The binder covered a largely helical, hydrophobic surface on a head-tail connector protein from Aeromonas, with polar and charged side chains around its rim. The binding effects and structures described here came from computation, and none was measured in a laboratory.

The target sequence, possibly a single domain of the protein, was: MFYKVIEKEDVGSTIIPNDLIQDHVRNYDQTDEALMDQYRDAAINFAERCMNRSIGPTKIHASFSRYKARFVVPMGEVKSIDSITAYRDGVEIEVTNFRFNSVSDEVILNSEYSDCEDFHVIANVGWTAFEVPKSVIQGILQLITTFYEQREDQSFGVTGVEIPFSHRYLFDRWHIPAR

The starting design, a 64-residue minibinder, was: MEERQRELAKFFLEFFEEGQENRGMSKEEALKKLIEEHDEIKNPILRKIIKFMIELLQEKIKEE

Modelled complex:
């Protein structure tokens, strides 16, 4: 299964505002908000990769070729499924007969679609700012603090988001047989 | 300083393991994924945290 992000709300400064970072870091340069933004973004991105969960409302497009009786919707807490489409005998159809398991984030497809192919899913996933657990916020804040304390050890510079494709490759490799 | 990075590694490893178990993945498959992440990430601080996550997961596999 492949997926990509269609759109994502940035909730970073809502969950970890600048004044919270300023209260927790030593060596803070109060004139360098660009560095603070980059550290916040890097820490949030790392947390998302570890949790396989989007921090901020996110719309995704996922696809797979063959019928699956069930599949996991990527990027964590699923809020809604906007649409599922597939092809039957070369004709696009709307897949409406499915169930959703909110505990496992799984879609369960009815077997009536077993003759279909080229499935496409549009879903809304991720935590809103208010849903982010306090423990997660504290972990991210501690990571930002670590970035500031050791900023001379960092090689990625002040401008970059480090790895935009990691979530896609991680998800695909979950189904690769062990060697 | 290293102690904080180890505490962060324990914290994020719990979330990483929970996500993998919900997908029916073994600890060995999860370890392979962490090693692949370590190879791709360039930030030296994040690389250290992932390295500690790998060490912790390796110890859990041994204690099995």
């Amino acid at each position: 299964m492949f997926y990509k992000v269609i759109e994502k709300e940035d909730v970073g400064s809502t969950i970890i505002p600048n004044d919270l970072i300023q209260d927790h870091v030593r060596n803070y340069d109060q004139t360098d908000e660009a560095l603070m933004d980059q550290y916040r973004d890097a820490a949030i991105n790392f947390a998302e990769r570890c949790m396989n969960r989007s921090i901020g409302p996110t719309k995704i497009h996922a696809s797979f070729s063959r019928y699956k009786a069930r599949f996991v919707v990527p990027m964590g807490e699923v809020k809604s499924i906007d649409s599922i489409t597939a092809y039957r005998d070369g004709v696009e159809i709307e897949v409406t007969n499915f169930r959703f398991n909110s505990v496992s984030d799984e879609v369960i497809l009815n077997s009536e679609y077993s003759d279909c192919e080229d499935f496409h899913v549009i879903a809304n996933v991720g935590w809103t700012a208010f849903e982010v657990p306090k423990s997660v916020i504290q972990g991210i804040l501690q990571l930002i603090t670590t970035f500031y304390e050791q900023r001379e050890d960092q090689s990625f510079g002040v401008t970059g988001v480090e790895i935009p494709f990691s979530h896609r490759y991680l998800f695909d490799r979950w189904h690769i047989p062990a060697r | 300083m290293e102690e904080r990075q180890r505490e962060l590694a324990k914290f994020f490893l719990e979330f990483f393991e929970e996500g993998q178990e919900n997908r029916g993945m073994s600890k060995e498959e999860a370890l392979k994924k962490l090693i692949e992440e370590h190879d791709e990430i360039k930030n030296p601080i994040l690389r250290k945290i992932i390295k500690f996550m790998i060490e912790l997961l390796q110890e859990k596999i041994k204690e099995e």

Its first helix lay along the target's hydrophobic surface, its second met the target's arginines R49 and R173, and its third rested against the target's F46 and F147. Each trial was made from, and compared with, the best design so far, called the incumbent.

Trial 1 made I45→E/L46→A in the third helix. I45 had rested on the target's F147, Q150 and Q154, and L46 on its F46, L143 and F147. The modelled interface deteriorated sharply, and the binder could no longer be placed with confidence. Adding a charge and shrinking a side chain together probably stripped this aromatic patch of its nonpolar partners.

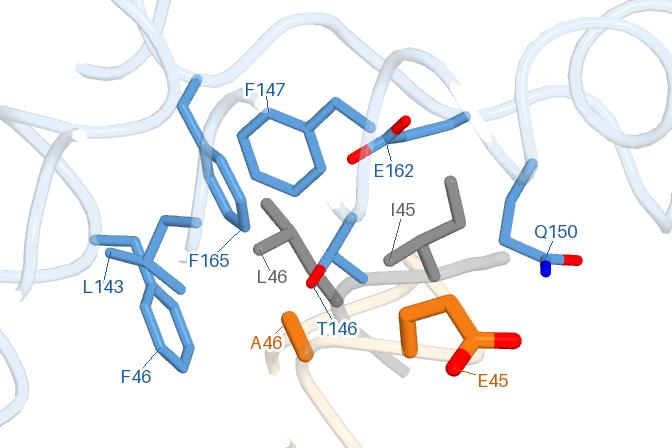
I45→E/L46→A near target F46, L143, F147 and Q150, with old side chains gray, new ones orange and target residues blue. Dashes in these pictures mark polar contacts in a single prediction; only those that persist from model to model count as bonds in the text.

In trial 2, L8→I/F15→Y altered the first helix, where L8 had touched the target's Q142 and L143, and F15 its M51 and V136. Predicted binding was essentially unchanged, so the incumbent stayed. I8 kept only Q142, and the binder's N43 lost a backbone hydrogen bond to target E162. Y15 held both its partners, suggesting room for a hydroxyl on the ring.

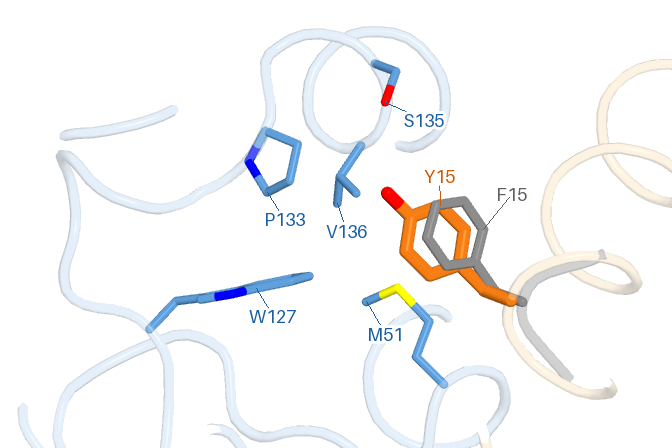
F15→Y beside target M51, S135 and V136.

Trial 3 combined Q5→N/F12→L in the same helix. Q5 had hydrogen-bonded to target Q150, while F12 sat among the target's F46, A47, C50, G139 and L143. The pair was computed to be strongly unfavorable. N5 kept the hydrogen bond, but L12 reached only F46 and the binder shifted. Leucine likely underfilled the hollow that the ring had occupied, though neither mutation was tested alone.

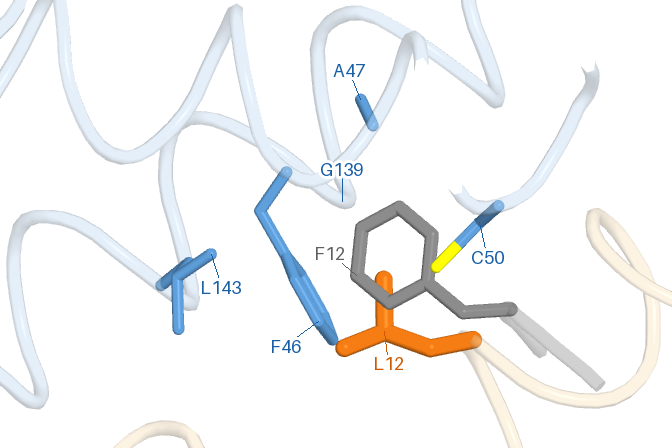
F12→L among target F46, A47, C50, G139 and L143.

Trial 4, F12→I/F15→L, replaced both the ring in that hollow and the ring on the target's M51 and V136. The variant was much less likely to bind, by the model. I12 touched only target F46, L15 traded M51 for S135, and the binder moved again. Smaller aliphatic side chains apparently could not span this surface.

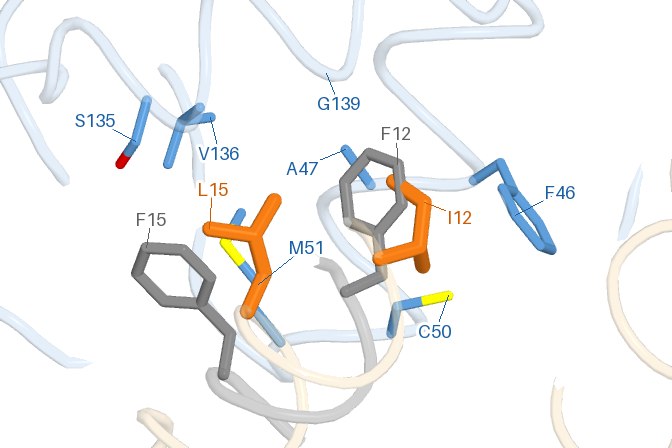
F12→I/F15→L with target F46, C50, M51, S135 and V136.

Trial 5 introduced R4→M/E17→L in the first helix. R4 had formed a salt bridge with target E149, whereas E17 had no lasting contact. The change was predicted to diminish binding. M4 merely grazed the target's Q142 and T146, L17 remained unengaged, and the binder's F16 left target W174. Loss of the charge pair was the likeliest cause.

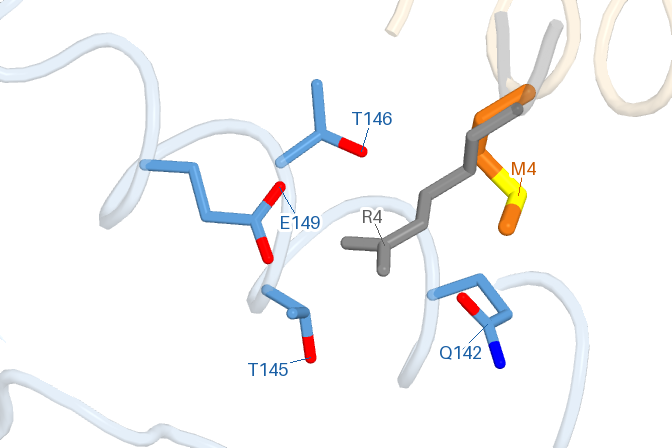
R4→M near target Q142, T146 and E149.

In trial 6, L8→F/E40→N changed the leucine on the target's Q142 and L143, along with a second-helix glutamate that had no consistent partner. The modelled interface deteriorated badly, with no reliable placement of the binder. The ring may have been too bulky for a site that accepted isoleucine, but there were no dependable contacts to confirm this.

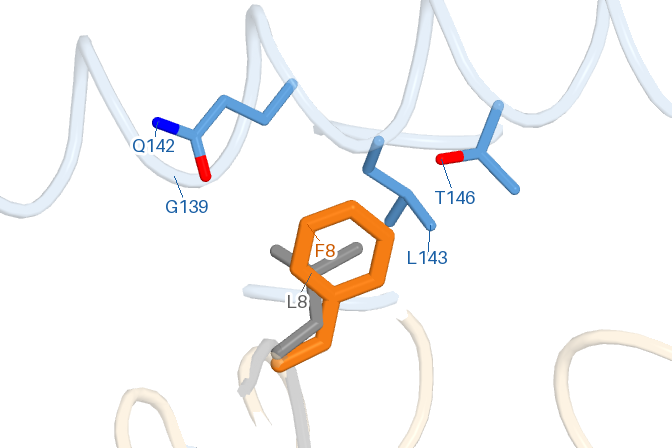
L8→F beside target G139, Q142, L143 and T146.

Trial 7 made E37→W/I45→V. E37, in the second helix, had a salt bridge to target R49, and I45 lay on the target's F147, Q150 and Q154. The pair was predicted to boost binding and became the incumbent. W37 lay against the target's F46, R49 and C50, while V45 touched its T146, F147 and Q150. The binder shifted, giving up the Q5 and N43 hydrogen bonds and the contact of F16 with target W174. Broader nonpolar burial under the indole plausibly outweighed these losses, though valine may also have helped.

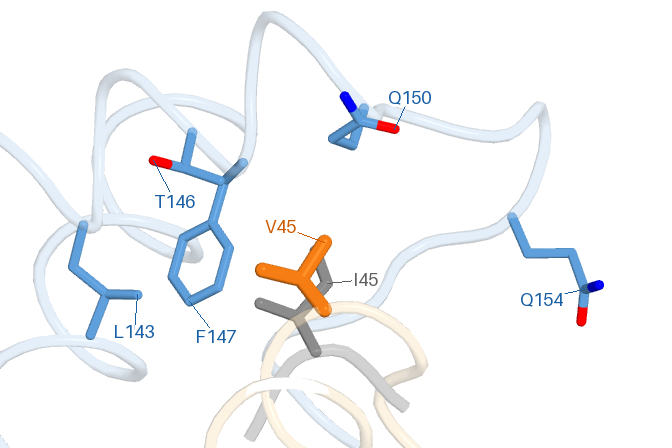
I45→V with target T146, F147, Q150 and Q154.

Trial 8 applied W37→Y/L46→M to the new incumbent. Both residues had touched target F46, with W37 also on R49 and C50, and L46 on L143 and F147. By the model, this design was far less likely to bind. Y37 lost C50, M46 exchanged L143 for the target's A42, and the binder slid. The smaller ring, the longer and more flexible methionine, or both may have spoiled the fit around F46.

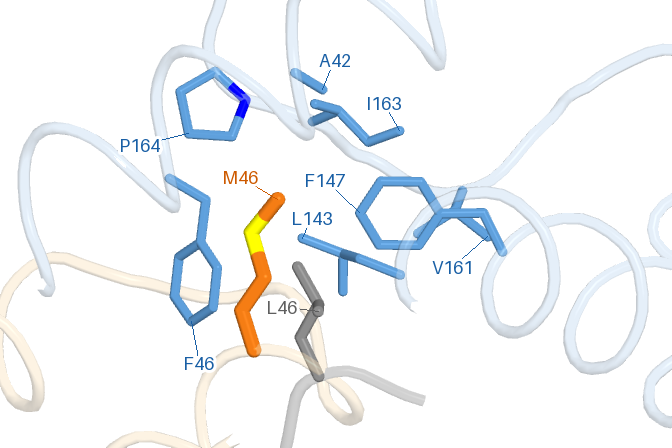
L46→M among target A42, F46, L143 and F147.

Trial 9, N22→H/N43→F, changed a first-helix residue touching target P177 and a loop residue touching target F156. The modelled interface held about level, and neither mutation was kept. H22 hydrogen-bonded to the backbone of target S104, and F43 settled on the target's Y39, F147 and V161, while the binder's L46 lost target L143. The new contacts did not explain the absence of a gain.

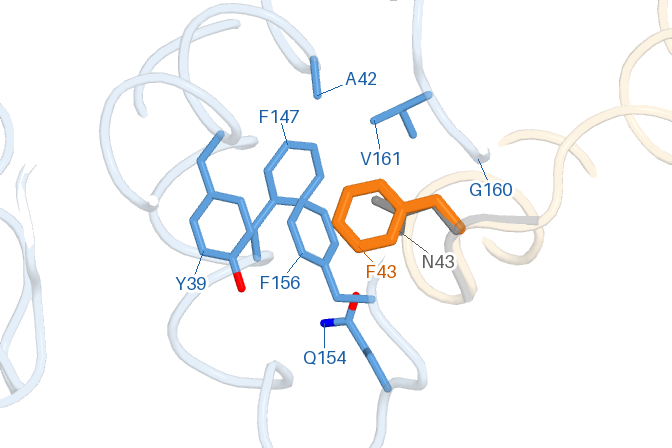
N43→F near target Y39, F147, F156 and V161.

In trial 10, F15→N/L46→Y replaced the ring on the target's M51 and V136 and the leucine on its F46, L143 and F147. The result was computed to be highly unfavorable. N15 retained only M51. Y46 left L143 and hydrogen-bonded to the backbone of target A42, and the binder shifted. A small polar residue probably covered the first site poorly, and tyrosine may have crowded the second.

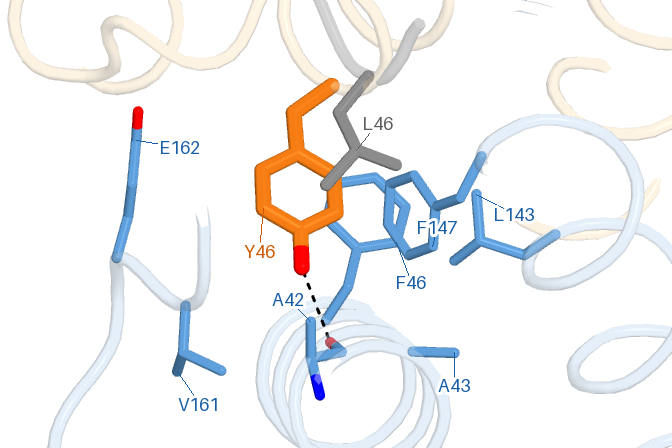
L46→Y with target A42, F46, L143 and F147.

Trial 11 made R4→E/L46→R, altering the salt-bridge partner of target E149 and the leucine between the target's F46 and F147. Binding was predicted to diminish greatly, and no trustworthy arrangement of the complex emerged. E4 would have faced a like charge and R46 would have pushed a charge into a hydrophobic patch, so either could have been responsible.

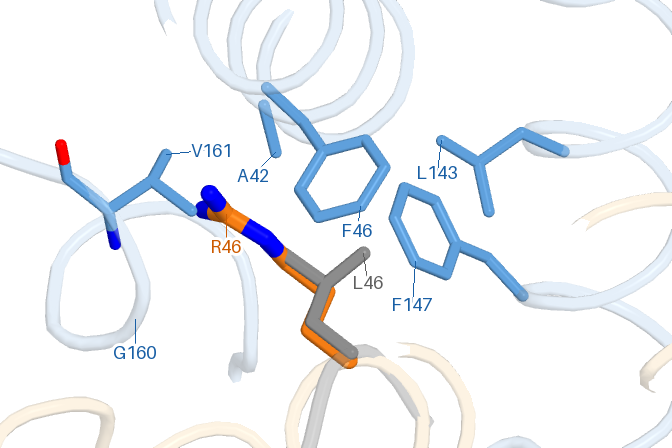
L46→R, laid onto the earlier design's pose, near target F46, L143 and F147.

Trial 12 paired L8→I/E40→K. L8 lay on the target's Q142 and L143, and E40 by now formed a salt bridge with target R49. The combination was computed to be neutral and was not adopted. I8 kept both partners, K40 only brushed target Y169, and the binder's F11 gained target V136. The salt bridge therefore seemed dispensable.

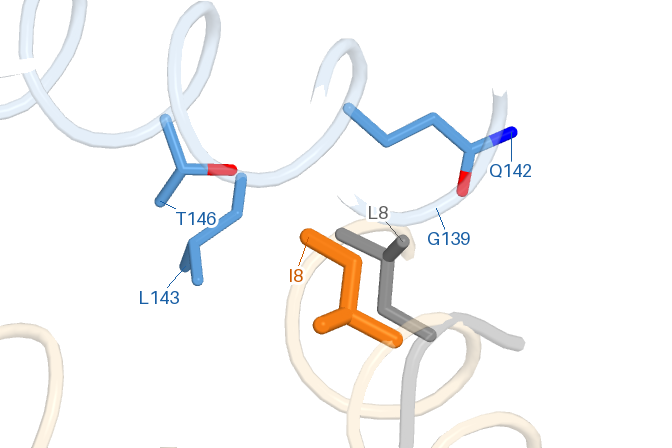
L8→I beside target Q142 and L143.

Trial 13 made G19→A/N22→R in the first helix, where G19 had no persistent contact and N22 touched target P177. The modelled interface improved, and this design became the incumbent. A19 rested its methyl group on target M51, and alanine also generally supports a helix better than glycine. R22 sat near the like-charged target R53, which offered no obvious benefit. Alanine was the easier explanation, but its effect was not isolated.

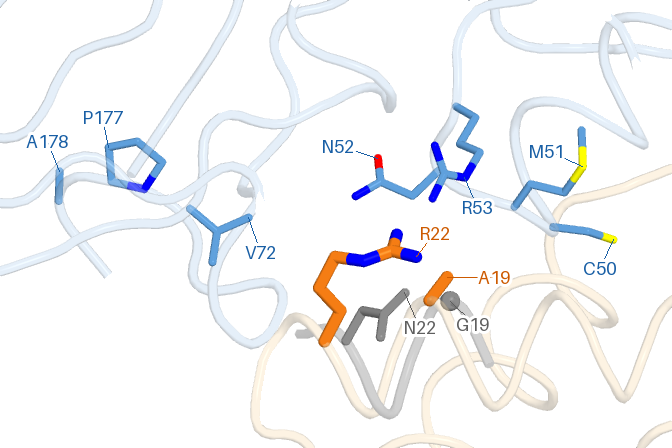
G19→A/N22→R near target M51, R53 and P177.

Trial 14, M25→F/K33→D, changed a loop residue and a second-helix residue that both leaned on target W174. K33 also hydrogen-bonded to the backbone of target R173. The modelled interface deteriorated severely, and the binder took a different pose. F25 found no stable partner, while D33 formed a salt bridge with target R49. Losing the flexible side chains against W174 may have released this edge of the interface.

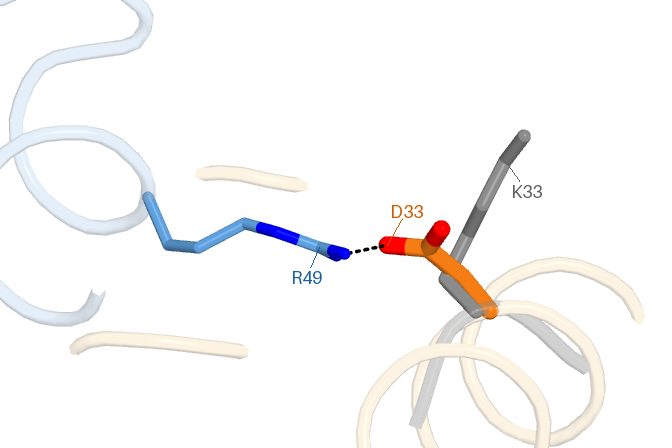
K33→D and target R49, with the old binder laid onto the new pose.

In trial 15, R23→M/K48→R altered two peripheral positions. R23 had lightly touched the target's N52 and W174, and K48 had no regular contact. The variant was about as likely to bind as the incumbent, by the model, and was set aside. M23 lay on the target's N52 and F171, and R48 skimmed its Q150. These rim contacts seemed to matter little.

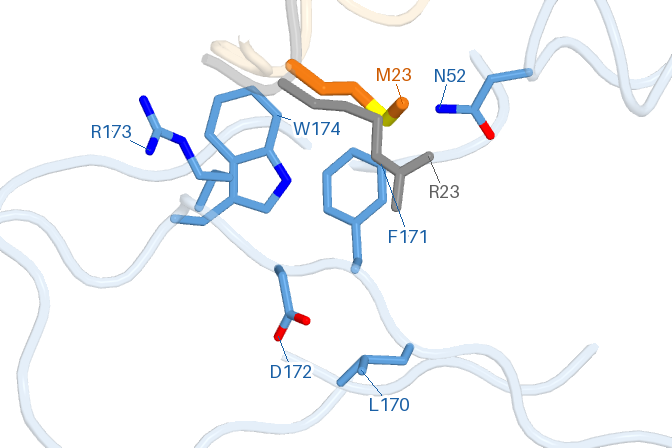
R23→M near target N52, F171 and W174.

Trial 16 combined R23→M/L46→I, changing that same arginine and the leucine on the target's F46, L143 and F147. Predicted binding barely moved, and the incumbent remained. M23 touched target F171, and I46 kept both phenylalanines while losing L143. A branched hydrophobic residue of leucine's size apparently sufficed, even without that contact.

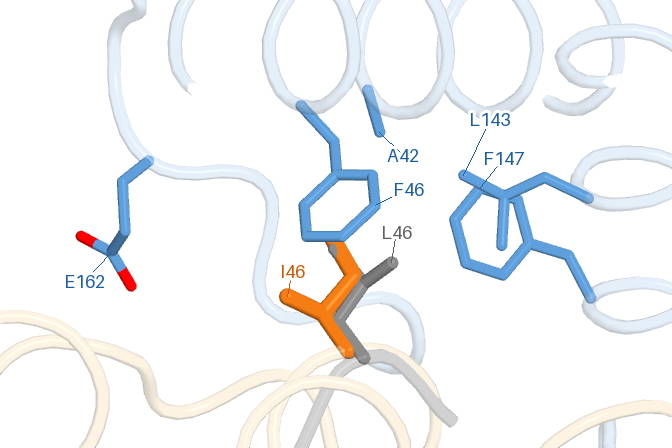
L46→I, from the R23→M/L46→I variant, with target F46, L143 and F147.

Trial 17 made Q5→Y/L46→I. Q5 now rested on target T146, and L46 still met the target's F46, L143 and F147. The modelled interface neither improved nor deteriorated appreciably, so the incumbent stood. Y5 stayed on T146, and I46 again held the two phenylalanines, supporting isoleucine as a workable substitute.

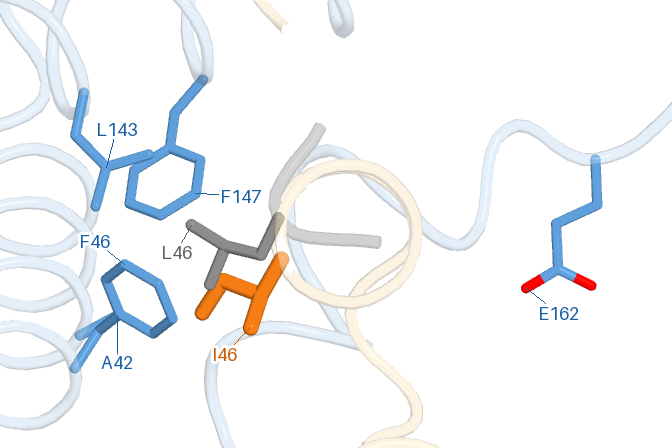
L46→I, from the Q5→Y/L46→I variant, with target F46, L143 and F147.

The best design overall came from trial 13 and carried G19→A/N22→R/E37→W/I45→V. Its interface was confidently modelled, and it was predicted to bind far better than the starting design.

Its sequence was: MEERQRELAKFFLEFFEEAQERRGMSKEEALKKLIEWHDEIKNPVLRKIIKFMIELLQEKIKEE

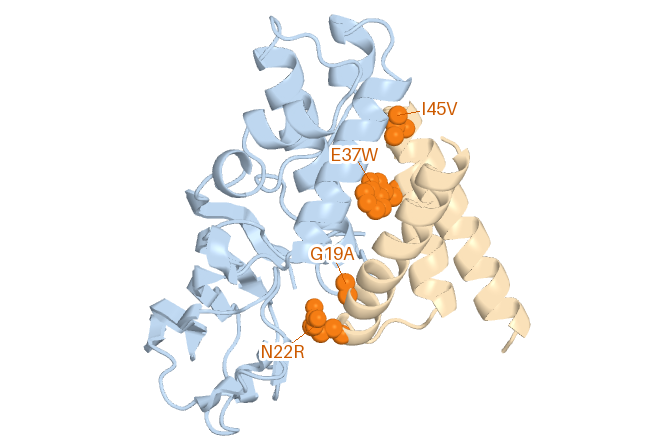
The final complex, with the target pale blue, the binder pale orange and side chains that differ from the start as orange spheres.

The predictions favored close hydrophobic coverage of the target's F46, C50, M51 and F147, although every inference rested on paired mutations. On the binder, that meant phenylalanine at 12, an aromatic ring at 15, and leucine or isoleucine at 8 and 46. Tryptophan at 37 with valine at 45 was favored, as was alanine at 19 with arginine at 22. Around the rim, the predictions favored keeping R4 opposite target E149, and M25 and K33 against target W174. Binder positions 5, 23, 43 and 48 tolerated substitutions without gain.

The changes to avoid, by the model, were those found in the unfavorable pairs: smaller side chains at binder positions 12, 15 and 37, a ring at 8, a negative charge at 45, and loss of the positive charge at 4 or 33. Position 46 appeared to need a compact, branched hydrophobic side chain, since designs with alanine, methionine, tyrosine or arginine there were all predicted to bind far worse.